# Editing a minibinder against a bacterial lysozyme

The target was a bacterial lysozyme.

Target sequence: MARLTASLAGGTNVLAFLDMLAWLEGTDHPRQPTKDQCYDVILGGASFTGYADHLRRLVDLPRLGIKSTAAGRYQLLSRYWDSYRKSLKLEGGFPPENQDRVAIQQIRERRALADIKAGRIPHAINKCWSIWASLPGAGYGQNEHSLDDLLAHYVAVGGRLA

Starting binder: SDEDLSQEELADKIARIEAGLRKLEAGRRSSSSAVKLAALKATAAFIKAMGMNKPDFQVPSVSDSASESVKRELFRIFKRVMLQKLNNLRRLQ

A model of the two together, with the target as the first chain:
Amino acid sequence: MARLTASLAGGTNVLAFLDMLAWLEGTDHPRQPTKDQCYDVILGGASFTGYADHLRRLVDLPRLGIKSTAAGRYQLLSRYWDSYRKSLKLEGGFPPENQDRVAIQQIRERRALADIKAGRIPHAINKCWSIWASLPGAGYGQNEHSLDDLLAHYVAVGGRLA
Amino acid sequence: SDEDLSQEELADKIARIEAGLRKLEAGRRSSSSAVKLAALKATAAFIKAMGMNKPDFQVPSVSDSASESVKRELFRIFKRVMLQKLNNLRRLQ
């Protein structure tokens, strides 16, 4: 397993929150093949091999009429991956642990990391809605999953609620 | 580039993207297929106008014959693109 350890992430709650986000994003998309917990997925249903760098491949999705570089567990476009890689001075490319480091940095920038560590997950969700499209909040959300569904999954993957 | 924008210009750009997100959501909630399609086409044009269509994301056209499933996917994808841009602009503040 190549994902970030609980110690480096800042605790088990942080990993559980990331797993909750990945679960939520996966349930809101067409089923996508994955061999590595969605760290290896491209928008539109393909998986990739090799984590040397973000693919930066502009994938044509003619059914949708778009082209996109979105890749990995958190579906970042290549320009935003490059921005975070530079600001965090990440080495080693696009492996699961670096994808997690970027997601954790996004959480930190929304000032939600302390809430997650303390198990105040509804507060963290409220602070993070503007990062991930599938989170509820602020009138931009989808109505597919309740807060209770999110919290149940967070607990199921090892998170503690305050 | 966005790194060269003043704090006032950044705030204006953020506000315009927030308004675009509200318009996208209003279209998504409509029961009218035609209103949904119009919102997706308007958002595609907005994405281009606001520089969110750089080499790493492109929306050449939104099909008039898009299914309800395709429209649902496009609402989600456009929202994600706009949120990622919004988050990036906020990092520059």
């Amino acid at each position: 397993m190549a994902r970030l350890t609980a110690s480096l992430a800042g605790g088990t709650n942080v990993l559980a929150f990331l797993d909750m986000l990945a679960w939520l994003e996966g349930t809101d998309h067409p089923r996508q093949p994955t061999k590595d917990q969605c760290y290896d997925v491209i928008l539109g249903g393909a998986s990739f091999t090799g984590y040397a760098d973000h693919l930066r491949r502009l994938v044509d999705l003619p059914r949708l009429g778009i082209k996109s570089t979105a890749a990995g567990r958190y579906q970042l476009l290549s320009r935003y991956w490059d921005s975070y890689r530079k600001s965090l001075k990440l080495e080693g490319g696009f492996p699961p642990e670096n994808q997690d480091r970027v997601a954790i940095q996004q959480i930190r920038e929304r000032r939600a990391l302390a809430d997650i560590k303390a198990g105040r997950i509804p507060h963290a969700i409220n602070k993070c809605w503007s990062i991930w499209a599938s989170l509820p909040g602020a009138g931009y959300g989808q109505n597919e999953h309740s807060l209770d569904d999110l919290l149940a999954h967070y607990v199921a993957v090892g998170g503690r609620l305050a | 580039s966005d790194e060269d924008l003043s704090q006032e210009e950044l705030a204006d750009k953020i506000a315009r993207i927030e308004a675009g997100l509200r318009k996208l959501e209003a279209g998504r909630r409509s029961s009218s297929s035609a209103v949904k399609l119009a919102a997706l086409k308007a958002t595609a044009a907005f994405i281009k106008a606001m520089g969110m269509n750089k080499p790493d994301f492109q929306v050449p056209s939104v099909s008039d014959s898009a299914s309800e499933s395709v429209k649902r996917e496009l609402f989600r994808i456009f929202k994600r693109v706009m949120l990622q841009k919004l988050n990036n602009l906020r990092r520059l503040q």

All structures and effects on binding here came from computational prediction, not laboratory measurement.

## Trial 1: arginine 28 to serine, phenylalanine 57 to threonine

In the starting binder, the first reference, Arg28 grazed target Gly141 and Gln142, while loop residue Phe57 lay against target Ile66, Ser68 and Leu77. The predicted binding advantage went to the reference, by a wide margin. Ser28 made no lasting contact and Thr57 only skimmed the surface, probably too small to replace the ring.

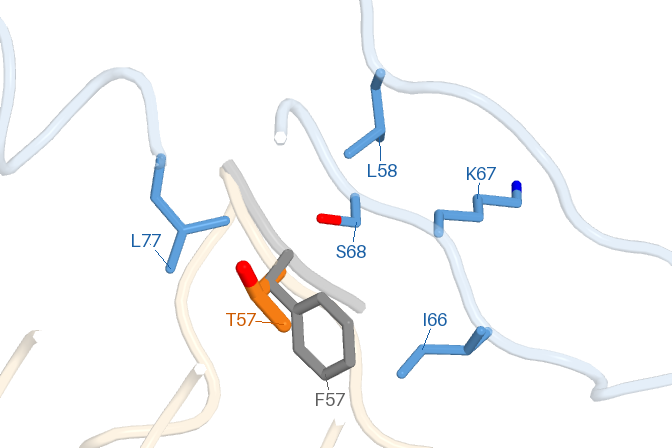
Phenylalanine 57 to threonine near target Ile66, Ser68 and Leu77, with the old side chain gray, the new one orange and target residues blue. Dashes in these pictures mark polar contacts in a single prediction; the text follows the consensus of the predictions, so the two can differ.

## Trial 2: glutamate 73 to aspartate, isoleucine 77 to leucine

On the binder's third helix, Glu73 formed a salt bridge with target Arg63 and touched Leu64; Ile77 met target Leu43 and Ile66. Relative to the reference, the pair weakened the predicted association. Both replacements kept those partners, so the contacts offer no clear explanation.

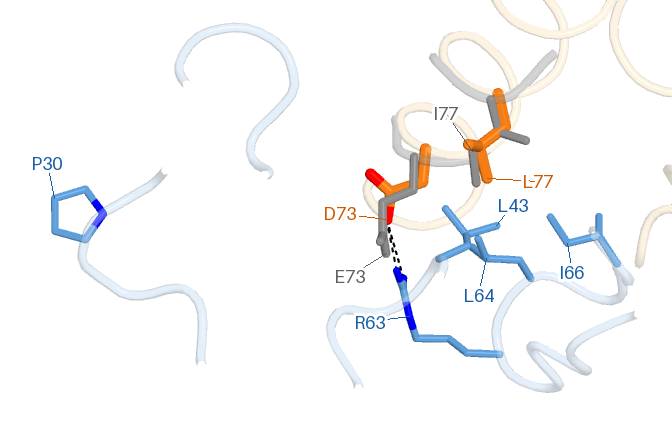
Glutamate 73 to aspartate and isoleucine 77 to leucine near target Leu43, Arg63 and Ile66.

## Trial 3: leucine 21 to isoleucine, phenylalanine 57 to tyrosine, isoleucine 77 to leucine, asparagine 87 to aspartate

Besides the two hydrophobic anchors at 57 and 77, this trial changed Leu21, which touched target Tyr140, and Asn87, which hydrogen-bonded to target Tyr84. Predicted binding was far worse than the reference's. The variant could not be placed reliably on the target, leaving the cause open.

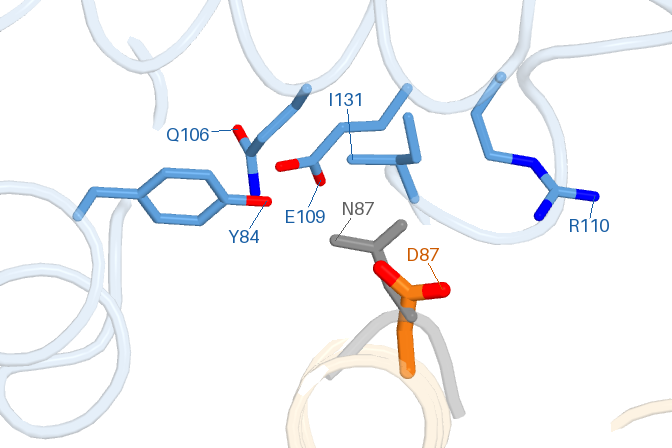
Asparagine 87 to aspartate near target Tyr84 and Glu109.

## Trial 4: valine 70 to aspartate, asparagine 88 to histidine

At opposite ends of the third helix, Val70 touched target Leu64 and Asn88 touched target Tyr80. Following these edits, predicted binding was enhanced, and the variant became the reference. Asp70 kept its neighbor and added a salt bridge to target Arg63, while His88 stayed against the tyrosine. The charge pair is a plausible reason, though neither edit was tested alone.

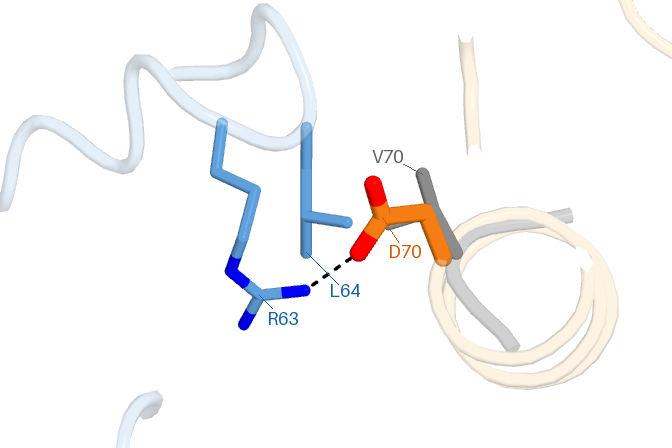
Valine 70 to aspartate beside target Arg63 and Leu64.

## Trial 5: arginine 22 to leucine, phenylalanine 57 to tyrosine

Arg22, on the first helix, rested on target Tyr140, and Phe57 on target Ser68 and Leu77. The reference held the advantage in predicted binding. Both replacements kept these contacts, and Leu22 added target Gly139, so the decline has no evident structural cause.

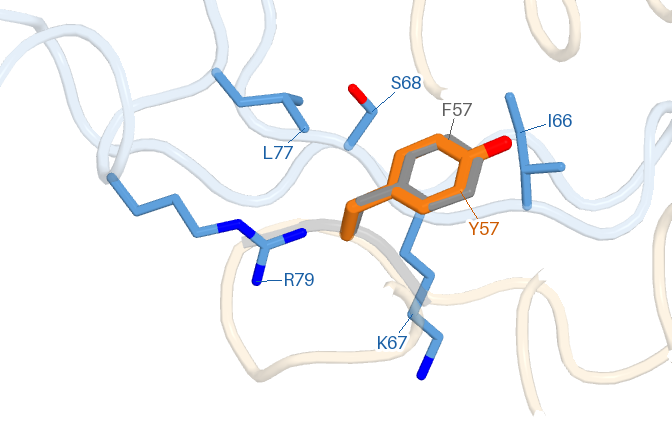
Phenylalanine 57 to tyrosine near target Ser68 and Leu77.

## Trial 6: glutamate 25 to aspartate, arginine 28 to glutamine, phenylalanine 57 to glutamine, histidine 88 to tyrosine

Binder Glu25 and Arg28 lined target residues Tyr140 to Gln142, Phe57 covered its usual patch, and His88 met target Tyr80. These edits weakened the modelled association compared with the reference. Gln57 hydrogen-bonded to target Lys67 and Ser68, and Tyr88 reached target Ser83, but Asp25 lost target Gly141 and Gln28 disengaged. The new polar bonds may not have repaid the lost packing.

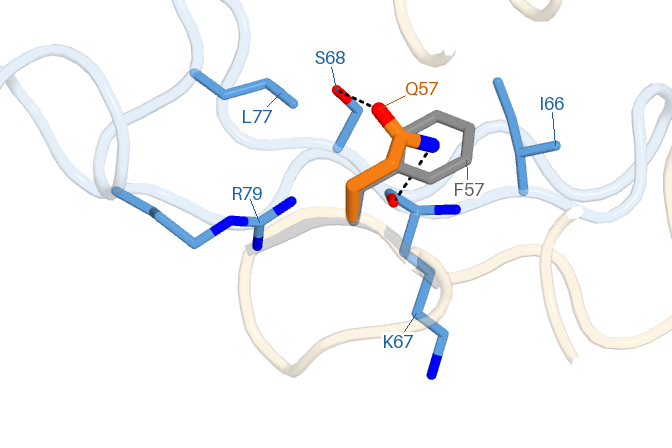
Phenylalanine 57 to glutamine near target Lys67 and Ser68.

## Trial 7: phenylalanine 57 to lysine, aspartate 70 to histidine

Phe57 lay on target Ser68 and Leu77, and Asp70 paired with target Arg63. Binding was predicted to be much worse than the reference's. No dependable complex emerged, perhaps because an aromatic anchor and a complementary charge disappeared together.

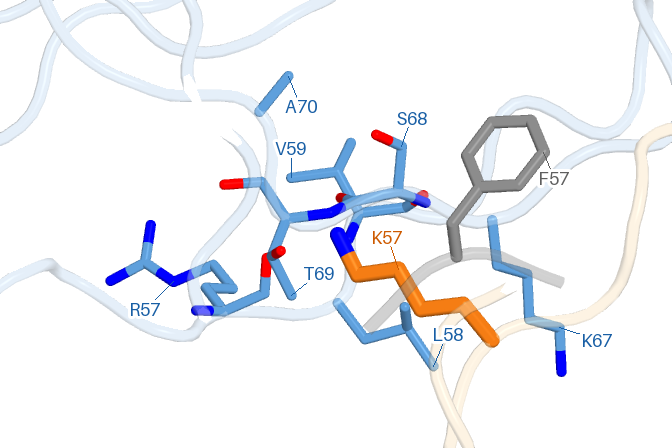
Phenylalanine 57 to lysine, overlaid on the reference pose near target Lys67 and Ser68.

## Trial 8: lysine 54 to glycine, lysine 79 to arginine, leucine 83 to arginine, lysine 85 to arginine

Lys54 touched target Arg79, and Lys79 hydrogen-bonded to the backbone of target Ala133 and Tyr140. Leu83 met target Ser130 and Ala133, while Lys85 brushed target Tyr80. Afterward, predicted binding was essentially unaltered, and the reference stayed.

Binder Arg83 bonded to the backbone of target Trp129 and Trp132. However, Gly54 lost contact, binder Arg79 lost target Tyr140, and Arg85 sat near the like charge of target Arg79. Gains and losses may have cancelled.

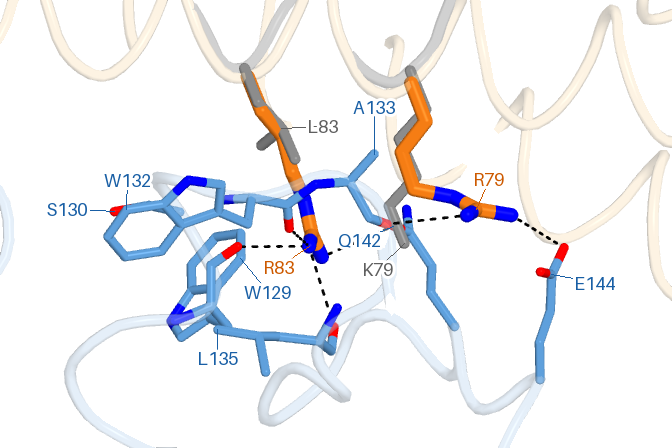
Lysine 79 and leucine 83, each to arginine, near target Trp129, Trp132 and Ala133.

## Trial 9: glutamate 18 to tyrosine, arginine 22 to methionine, aspartate 70 to glutamate, leucine 74 to phenylalanine

Glu18 and Arg22 touched target Tyr140, Asp70 paired with target Arg63, and Leu74 met target Leu64. The prediction strongly favored the reference. Glu70 kept the salt bridge and Phe74 shifted to target Ile66. Tyr18 still reached target Tyr140, but Met22 hardly did, and binder Leu21 and Glu25 let go of it. That loosening of the first helix may have contributed.

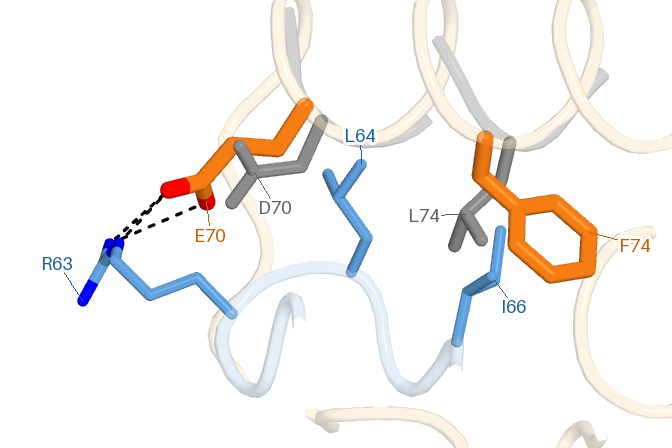
Aspartate 70 to glutamate and leucine 74 to phenylalanine near target Arg63, Leu64 and Ile66.

## Trial 10: lysine 54 to alanine, phenylalanine 57 to lysine, glutamate 73 to aspartate, histidine 88 to tyrosine

The old residues touched target Arg79, Ser68 with Leu77, Leu64 and Tyr80, respectively. Against the reference, the edits greatly weakened the predicted association. Ala54 moved to target Leu58, and Asp73 and Tyr88 kept their partners, but Lys57 found none. A charged side chain probably suits the ring's partly hydrophobic site poorly.

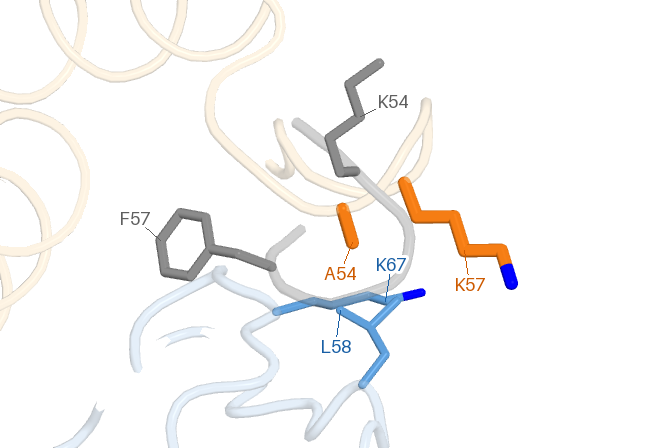
Lysine 54 to alanine and phenylalanine 57 to lysine near target Leu58 and Lys67, with the old binder overlaid on the new pose.

## Trial 11: glutamate 18 to glutamine, arginine 76 to glutamate, phenylalanine 78 to tyrosine, lysine 79 to phenylalanine

Glu18 touched target Tyr140 and Phe78 grazed target Ile66. Arg76 bonded to the backbone of target Glu25, and Lys79 to that of target Ala133 and Tyr140. Computed binding was far worse than the reference's. Gln18 and Tyr78 kept their contacts, but Glu76 and Phe79 made only glancing ones. Neither side chain can donate a hydrogen bond to a backbone carbonyl, which may have mattered.

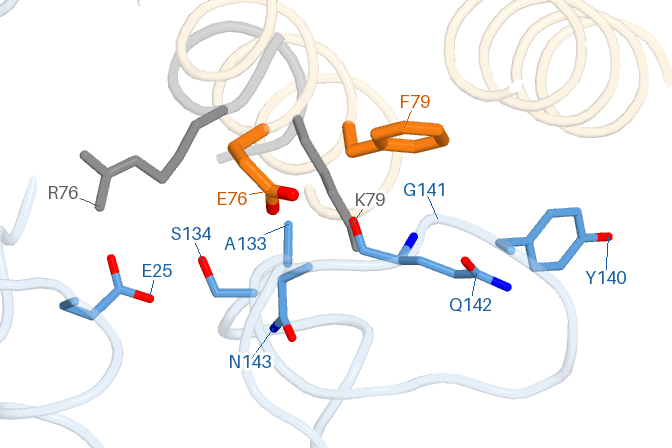
Arginine 76 to glutamate and lysine 79 to phenylalanine near target Glu25, Ala133 and Tyr140.

## Trial 12: glutamate 25 to aspartate, arginine 80 to histidine

Binder Glu25 lay on target Tyr140 and Gly141; Arg80 formed a salt bridge with target Glu25 and touched Gln75. Following the edits, predicted binding was about unchanged, so the reference stood. Asp25 retained target Tyr140, and His80 traded the salt bridge for a bond to the backbone of target Gln75, possibly a fair exchange.

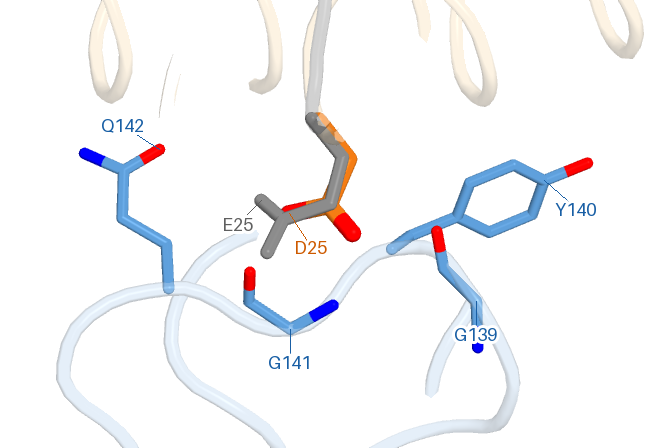
Glutamate 25 to aspartate near target Tyr140 and Gly141.

## Trial 13: glutamate 25 to aspartate, glutamine 58 to glycine

Binder Glu25 touched target Tyr140 and Gly141, while Gln58 paired backbone to backbone with target Lys67. Predicted binding was roughly a tie, leaving the reference in place. Gly58 lost that pairing, but Asp25 bonded to the backbone of target Gly141 and binder Asp56 gained a bond to target Thr69, perhaps compensating.

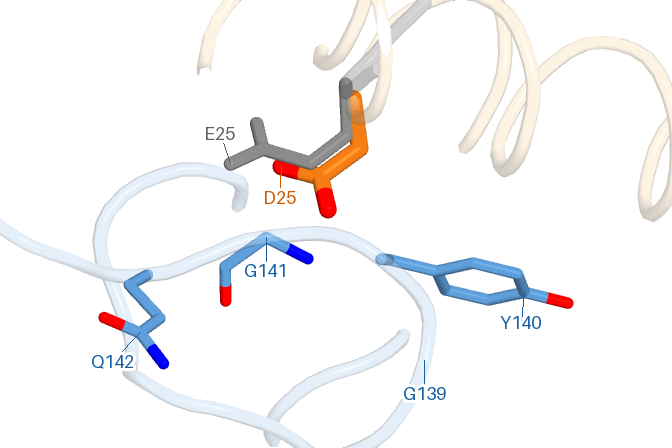
Glutamate 25 to aspartate beside target Gly139 through Gln142.

## Trial 14: alanine 19 to glutamate, glutamate 25 to aspartate, arginine 76 to leucine, lysine 79 to arginine

Ala19 had no regular target partner. Binder Glu25 and Lys79 both reached target Tyr140, and Arg76 bonded to target Glu25. The edits did not appreciably alter the predicted association, and the reference remained. Glu19 stayed clear, and Asp25 and binder Arg79 largely lost target Tyr140. Leu76 settled on target Ala133 and Ser134, suggesting that packing can replace a hydrogen bond there.

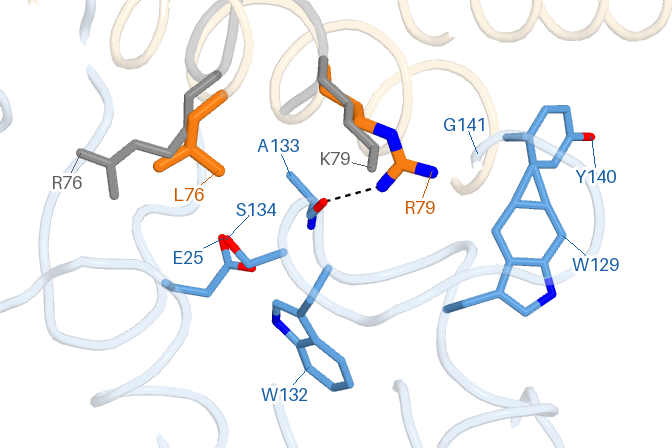
Arginine 76 to leucine and lysine 79 to arginine near target Ala133 and Ser134.

## Trial 15: phenylalanine 57 to threonine, leucine 74 to phenylalanine, phenylalanine 78 to lysine, lysine 79 to glutamate

Phe57, Leu74 and, lightly, Phe78 touched target Leu77, Leu64 and Ile66, respectively, while Lys79 bonded to target Ala133 and Tyr140. Expected binding was much worse than the reference's. No trustworthy pose was found. Removing two rings and reversing a charge may have been too disruptive.

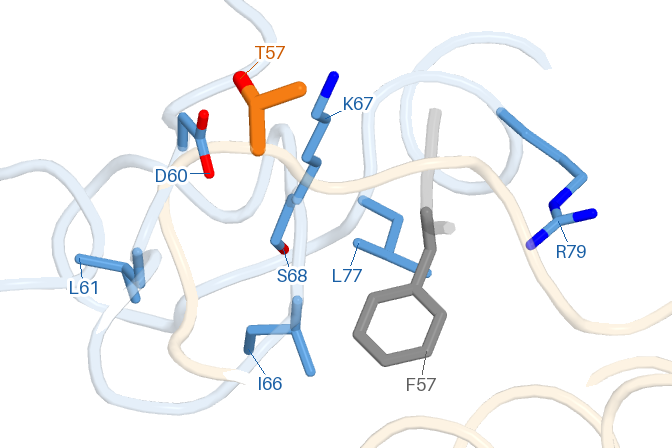
Phenylalanine 57 to threonine, overlaid on the reference pose near target Ile66, Ser68 and Leu77.

## Trial 16: alanine 19 to valine, alanine 49 to glutamate, methionine 52 to isoleucine, arginine 76 to leucine

Neither alanine held a target contact, Met52 brushed target Arg79, and Arg76 bonded to target Glu25. With these edits, predicted binding was enhanced, making this variant the reference. Of the new residues, only Leu76 consistently touched the target, at Ala133. Binder Asn53 also engaged target Leu77 and Tyr80. Since Leu76 had appeared in an earlier tie, a shift in the binder's loop may share the credit.

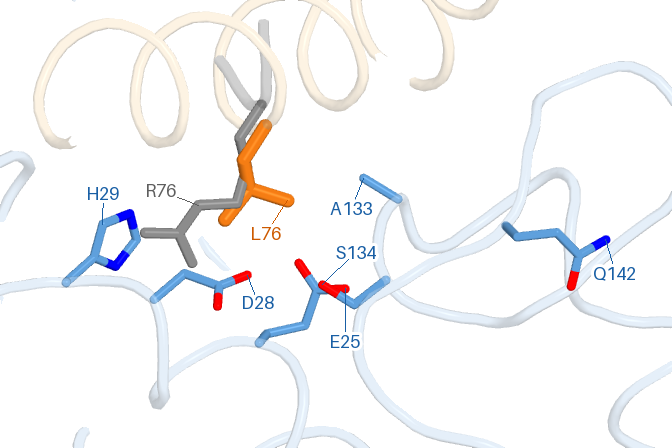
Arginine 76 to leucine near target Glu25 and Ala133.

## Trial 17: arginine 22 to tyrosine, glutamine 58 to glutamate, arginine 80 to histidine, asparagine 87 to tryptophan

Arg22 skimmed target Gly139, Gln58 paired with target Lys67, Arg80 bridged to target Glu25, and Asn87 touched target Ile131. The reference came out ahead in predicted binding. Tyr22 disengaged, Glu58 kept its pairing, and Trp87 moved to target Glu109 and Arg110. His80 lost the salt bridge and, unlike in trial 12, gained no hydrogen bond, a possible cause.

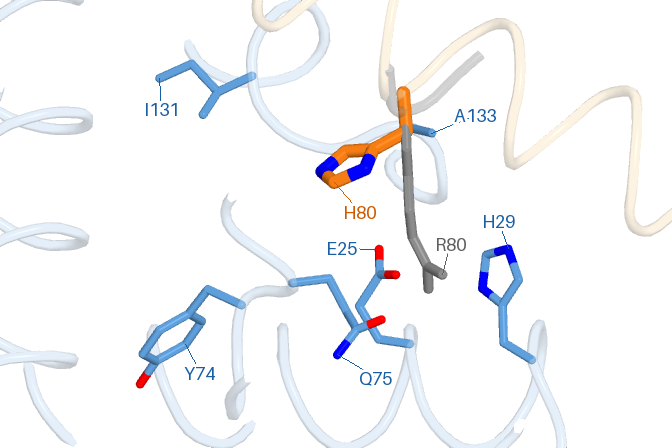
Arginine 80 to histidine near target Glu25 and Gln75.

## The resulting design

The best design, from trial 16, carried Val19, Glu49, Ile52, Asp70, Leu76 and His88. It had a confidently modelled interface and was predicted to bind far better than the start.

Final binder: SDEDLSQEELADKIARIEVGLRKLEAGRRSSSSAVKLAALKATAAFIKEMGINKPDFQVPSVSDSASESDKRELFLIFKRVMLQKLNHLRRLQ

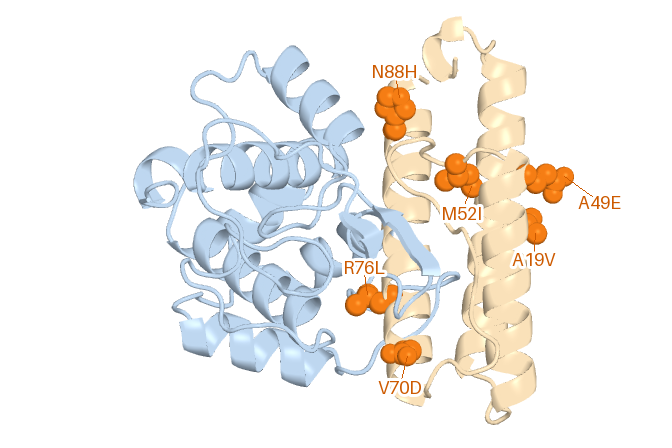
The final complex, with the target pale blue, the binder pale orange and changed side chains as orange spheres.

## What this target wants

Because edits always came in groups, these preferences are inferences. The predictions favor hydrophobic cover for target Leu43, Leu64 and Ile66, supplied by binder Phe57, Leu74 and Ile77, with acids at binder positions 70 and 73 facing target Arg63.

Farther along the third helix, they favor leucine at 76 against target Ala133, and a positive hydrogen-bond donor at 79 for that residue's backbone. Binder Arg80 paired with target Glu25, and the unedited Gln84 and Arg91 held target Gln75 and Glu109. Binder Asp56 anchored the loop at target Thr69, while binder Leu21 and Glu25 covered target Tyr140.

The predictions argue most consistently against replacing Phe57: every variant that did so fared worse, even with tyrosine. They also discourage an aromatic or acidic residue at binder position 79 and a bulky ring at 74.